A tryptophan lies on one of the strands of this site, with a histidine and two glutamates on strands nearby and a glycine-rich loop alongside. The target is a MurNAc-LAA domain-containing protein from Lachnospiraceae, possibly just one domain of it, and the binder is a nanobody. The structures and binding effects described here are predicted by computation and are not experimental findings.

Target: MRVYISPSSQTENVGVGSYGTEAARMQQLSNIVVAALRNMGHTVYGGDNSLTLSQRIQASNNTGVDCHVALHSNAGGGTGPEVWYYSTSNNGKRLAQNILAEIEDVSGCPKSRGVKGSTDYAELKQTSAPAVIVEVAFHDNASDVNWIIGHMNEIGQAIANGINAF

Starting nanobody: EVQLQASGGGLVQPGGSLRLSCAASGITISTYYMSWYRQAPGKQREVVATIFSDGDIEYQDSVEGRFTISRDMAKNTVYLQMNSLKPEDTAVYFCNAYFRTDESRNYWGQGTQVTVSS

This is the structural model for those sequences.
Amino acid sequence: MRVYISPSSQTENVGVGSYGTEAARMQQLSNIVVAALRNMGHTVYGGDNSLTLSQRIQASNNTGVDCHVALHSNAGGGTGPEVWYYSTSNNGKRLAQNILAEIEDVSGCPKSRGVKGSTDYAELKQTSAPAVIVEVAFHDNASDVNWIIGHMNEIGQAIANGINAF
Amino acid sequence: EVQLQASGGGLVQPGGSLRLSCAASGITISTYYMSWYRQAPGKQREVVATIFSDGDIEYQDSVEGRFTISRDMAKNTVYLQMNSLKPEDTAVYFCNAYFRTDESRNYWGQGTQVTVSS
């Protein structure tokens, strides 16, 4: 498949403990996902967070990828992974379900929050390919931060496995 | 311009109640995670309660059963009803709006002081 990977560029979101910024950790995760997808024989576009959100959307649409996957970490005092899709996209929902199921199987994964539909996110609404936003876990939750950092390689592989099954 | 105006703090006796309000402008609160955070002197800011965009609610363990977060969509306002207040609830309380997928989409209000003392 032709896959666009869109890691968060949010540098103002600082996690607890040793997490650092969302941008830094999601770039690290993106490098793992990109490498795993290429090892499976996929063509991967994007994968770095130097572009703005608008530029990433446009790059994805101009390339004509088979799917678009954004990588984020969450805040607000919750725990566990969730994956968002555009509410009316059946393919987006299937992609979200595939990815979340793989993340849930990573050792120590916090209680999953499920897949969720929305019409409010530009990255889901304005991309032409089936698209998802992965919220790996909460960067304001110390337990979640420890899990993300300690299992980054496994989480990246899990995301790639979910995309590969699409 | 996004603004979150927190109000309703004050001095109250232990066991008392307060209701905090967070009036939002420049955003529609239903699309955001709306949270109350608090910060006691010398401590890190901590999340107290969140109402997520899908309507799910989470509370910090120490306040569950005593505090209730709610929102009024018509007034674009989030509330924190605080009952059975304890001295350890003394802090500056902050309203937060988080739209987690876009750049620069994490907004903080000014704090409102809550003091619980006899």

Numbering is sequential along each chain and follows no antibody scheme.

The first trial is D102->E in the binder's CDR3, where the aspartate rests against target L53. The variant's predicted interaction gains strength over the starting design, and the mutation is kept. The glutamate still touches L53, but also hydrogen bonds to the side chain and backbone of target S9 and pairs with R56. One extra methylene probably brings the carboxylate within reach of these partners.

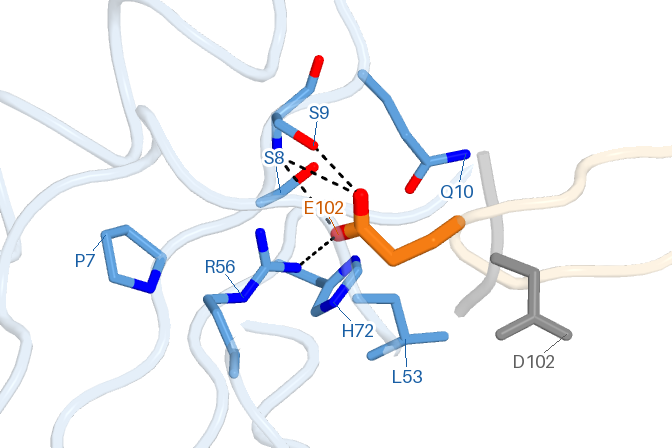
D102->E near target S9, L53 and R56, with the old side chain gray, the new one orange and target residues blue. The close-ups each come from a single predicted structure, whose polar contacts are dashed; the text follows the consensus of the predictions, so the two can differ.

The next trial combines T31->S in CDR1 with S53->N in CDR2. The threonine lies against target D120, and the serine only grazes W84 and Y121. With both introduced, predicted affinity rises, and both are carried forward. Binder S31 now hydrogen bonds to D120, while N53 leans on W84 and hydrogen bonds to Y121. Either new bond could account for the gain.

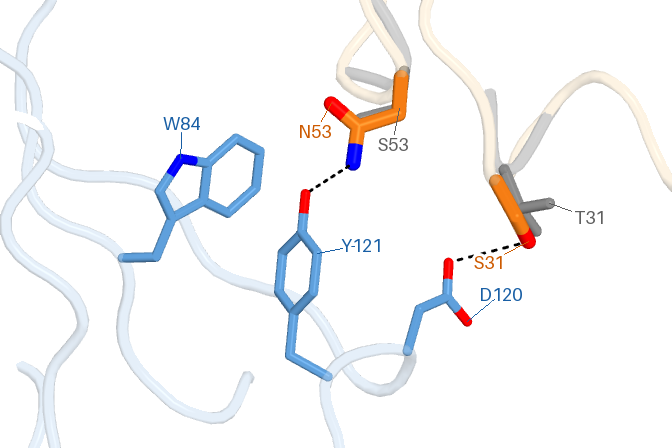
S53->N and T31->S with target W84, D120 and Y121.

Then come S30->D, Y33->W and R100->K. In CDR1, S30 has no lasting contact and Y33 hydrogen bonds to target N74. In CDR3, R100 pairs with target E22 and E135 and hydrogen bonds to H72 and the S73 backbone. Modelled binding goes down sharply. No reliable pose emerges, so there are no new contacts to interpret and no way to single out one mutation.

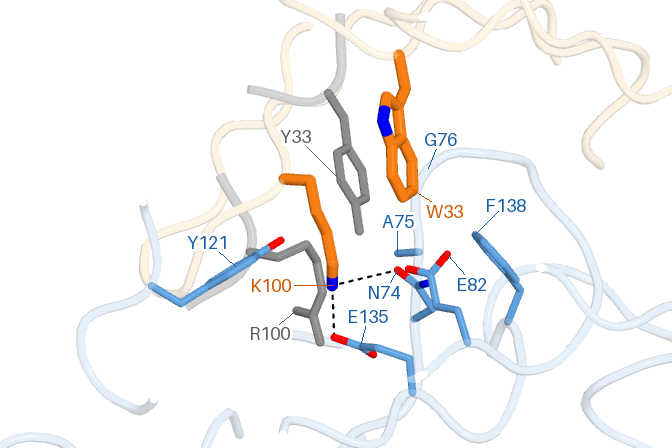
R100->K and Y33->W with target N74, E82, Y121 and E135.

The following trial joins F52->Y and D56->E in CDR2 with R100->F. Binder F52 sits against target G76, R113 and F138, D56 pairs with K116, and R100 bridges the two glutamates. The predicted interaction is far weaker than that of the best design so far. Y52 hydrogen bonds to the target's G76 and G78 backbone, E56 reaches both R113 and K116, and F100 settles among W84, Y121, I133 and E135. Stripping the positive charge from an acidic pocket is a plausible cost, though it is not tested alone.

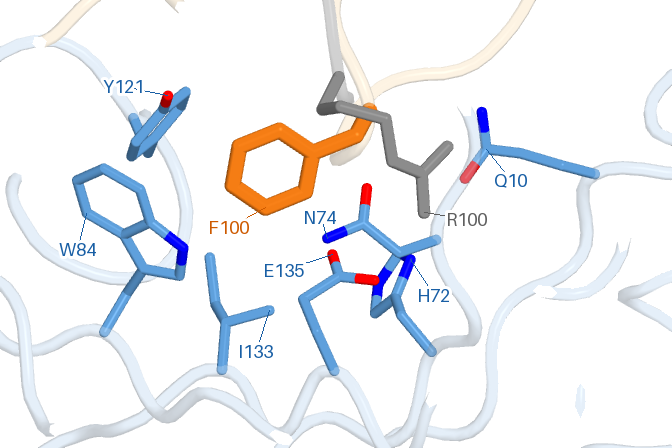
R100->F among target H72, W84, Y121, I133 and E135.

Now F52->Y is paired with Y98->W in CDR3, replacing the phenylalanine at the glycine loop and a tyrosine that hydrogen bonds to target N13. With these introduced, computed affinity falls steeply. Y52 again bonds to the loop backbone, and W98 lies against target N74 and A75. The N13 bond is gone, as are those from binder S104 to target Q10 and E12, although that need not explain the drop.

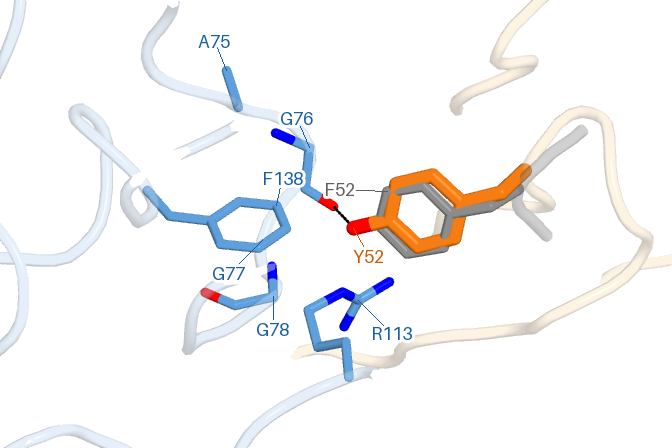
F52->Y beside target G76, G78, R113 and F138.

F52->Y is then tried alone, on the ring that touches target G76, R113 and F138. Predicted binding goes down. The new hydroxyl gives a hydrogen bond to the G76 backbone, but the ring no longer touches R113. In this setting the trade appears unfavorable.

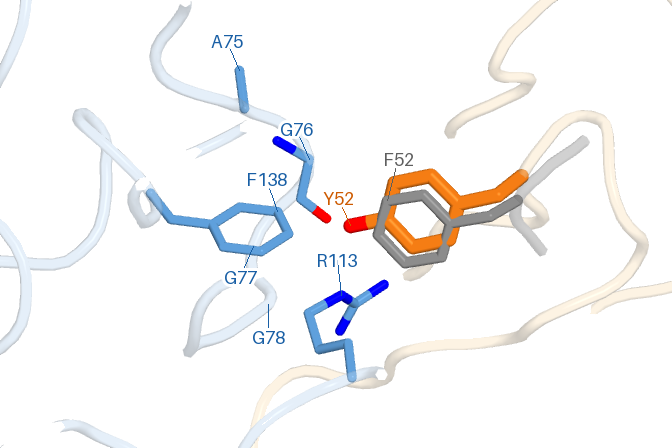
F52->Y with target G76, R113 and F138.

E58->D shortens a CDR2 side chain that rests on target G78 and pairs with R113. The modelled interaction loses strength against the best design so far. The aspartate keeps both contacts, so nothing local explains the result, though binder E102 loses its bond to the target S9 backbone.

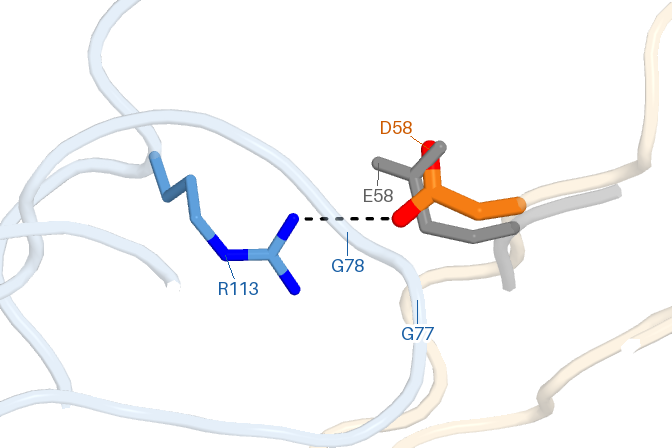
E58->D with target G77, G78 and R113.

The next trial brings Y33->R, E58->K and E102->D. Binder Y33 bonds to target N74, E58 pairs with R113, and E102 engages S8, S9, L53, R56 and H72. With all three introduced, predicted affinity falls a long way, and the complex has no dependable pose. A lysine facing R113 could be repulsive, but the effects cannot be separated.

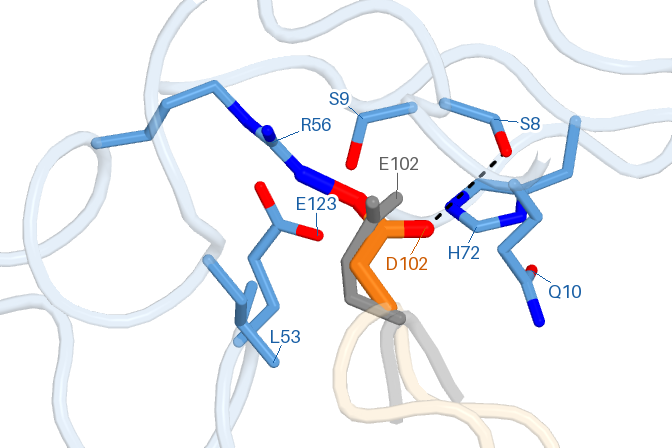
E102->D with target S8, S9, L53, R56 and H72.

F52->Y, E58->D and Y98->W now go in together, replacing the ring against target G76, R113 and F138, the glutamate paired with R113, and the tyrosine bonded to N13. Computed binding goes up, and all three are carried forward. Y52 bonds to the G76 and G78 backbone while retaining all the phenylalanine's contacts, D58 keeps the salt bridge, and W98 lies against N13 and A75. Binder S104 again loses its two hydrogen bonds.

The only difference from the earlier Y52 and W98 pair is the aspartate, which was itself unfavorable alone. The positions evidently depend on one another. Perhaps the shorter acid lets the tyrosine sit better along the loop.

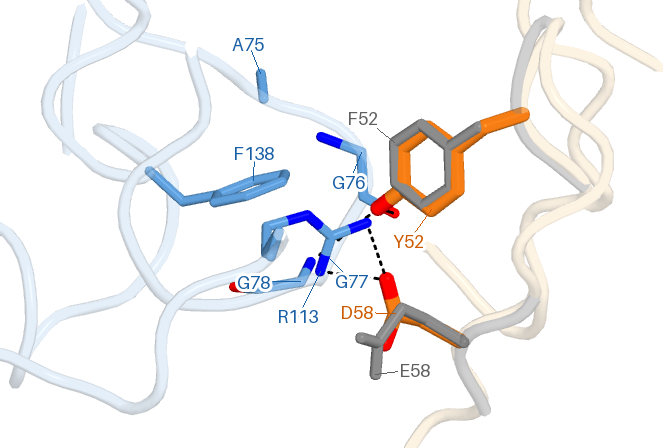
F52->Y and E58->D along target G76, G77, G78, R113 and F138.

Y33->H and R100->K follow, changing the tyrosine on target N74 and the arginine that holds E22, E135 and the S73 backbone. The variant's predicted interaction is weaker than that of the best design so far. The lysine retains those three partners, whereas the histidine loses N74 and merely brushes Y121. Binder Y52 also lets go of target G78 and R113. Position 33 looks the likelier culprit, but the lysine may contribute.

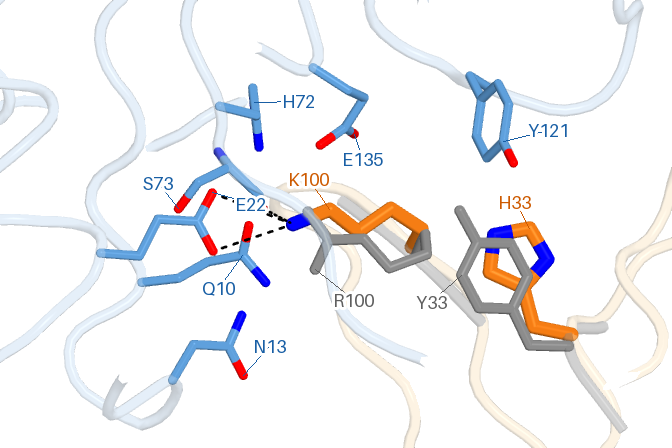
R100->K and Y33->H with target E22, S73, Y121 and E135.

Y52->F removes the hydroxyl from the ring that bonds to the target's G76 and G78 backbone. With it introduced, modelled affinity falls. The ring still touches G76, R113 and F138, but both bonds disappear, and binder E102 exchanges its bonds to target S8 and S9 for one to the A122 backbone. The hydroxyl seems to pay its way alongside D58 and W98, although it did not before.

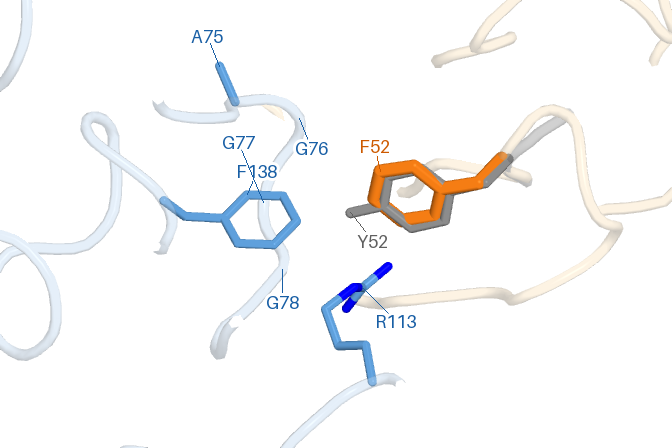
Y52->F with target G76, G78, R113 and F138.

The next set is S31->F, D56->N and D58->S. The serine bonds to target D120, and the aspartates pair with K116 and R113, respectively. Predicted binding goes down sharply. F31 simply rests on D120, N56 hardly reaches K116, and S58 bonds to the G76 backbone. Losing two salt bridges and the D120 bond is a likely cause, with each share unknown.

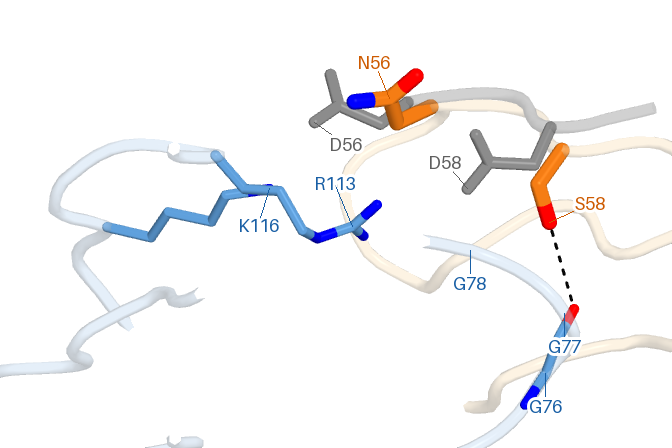
D58->S and D56->N with target G76, R113 and K116.

In CDR3, T101->A accompanies E102->R. The threonine touches target Y121 and I133 and bonds through its backbone to Q10, while the glutamate holds S8, S9 and R56. The computed interaction loses strength against the best design so far. A101 lies by target D120 and Y121 with a backbone bond to A122, and R102 makes only glancing contacts. Reversing the charge near target R56 probably hurts, though the smaller alanine may too.

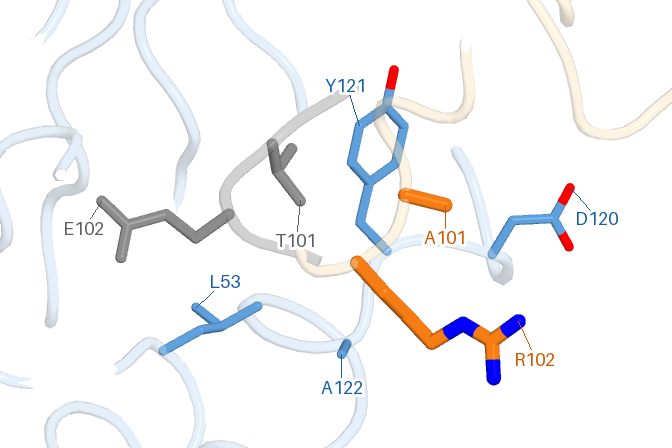
E102->R and T101->A with target L53, D120, Y121 and A122, the old binder overlaid on the new pose.

T101->Y changes that same threonine, on target Y121 and I133, by itself. With it introduced, predicted affinity rises, and it is kept. The tyrosine fits among target H72, Y121, I133 and E135 and hydrogen bonds to E135, while binder R100 gains a bond to Q10. The ring probably fills space that threonine left open, outweighing the bonds binder E102 loses to target S8 and the S9 backbone.

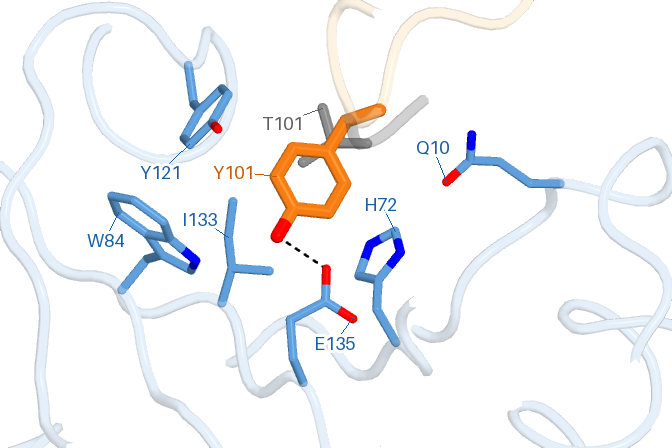
T101->Y among target H72, Y121, I133 and E135.

Y33->I replaces the CDR1 tyrosine that bonds to target N74. Modelled binding goes down sharply. Isoleucine finds no stable partner, and the binder loses the contacts of S31 with target D120, W98 with N13 and R100 with Q10, although R100 picks up E82 and W84. The tyrosine's reach and hydroxyl seem to help position the neighboring loops.

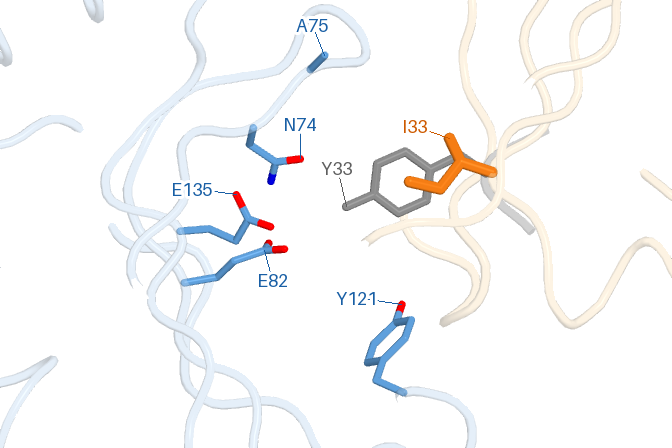
Y33->I with target N74, A75, E82 and Y121.

The best design overall carries T31->S, F52->Y, S53->N, E58->D, Y98->W, T101->Y and D102->E. It is predicted to bind far better than the start, with a confidently modelled interface.

Final nanobody: EVQLQASGGGLVQPGGSLRLSCAASGITISSYYMSWYRQAPGKQREVVATIYNDGDIDYQDSVEGRFTISRDMAKNTVYLQMNSLKPEDTAVYFCNAWFRYEESRNYWGQGTQVTVSS

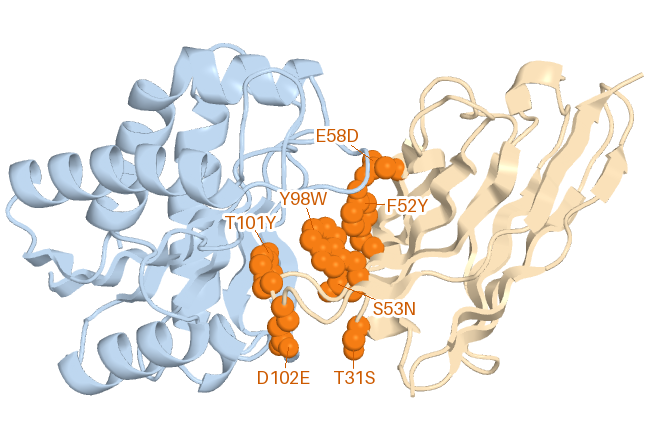
The final complex, target pale blue and binder pale orange, with side chains that differ from the start as orange spheres.

For this target, the predictions favor a CDR3 with arginine at 100, facing target E22 and E135, and tyrosine at 101, filling the space by H72, Y121 and I133. Glutamate is favored at binder position 102, though its early contacts are not evident in the final interface. In CDR1 they favor tyrosine at 33 for target N74, and a small hydrogen-bonding side chain at 31 for D120, which arrived together with asparagine at 53 for Y121. In CDR2, acids at 54, 56 and 58 meet target K116 and R113. Binder Y52, D58 and W98 are best taken as a set.

The predictions argue against a small aliphatic residue at binder position 33. With less certainty, since these changes came in groups, they also argue against replacing R100, neutralizing the CDR2 acids, or placing positive charge at 58 or 102.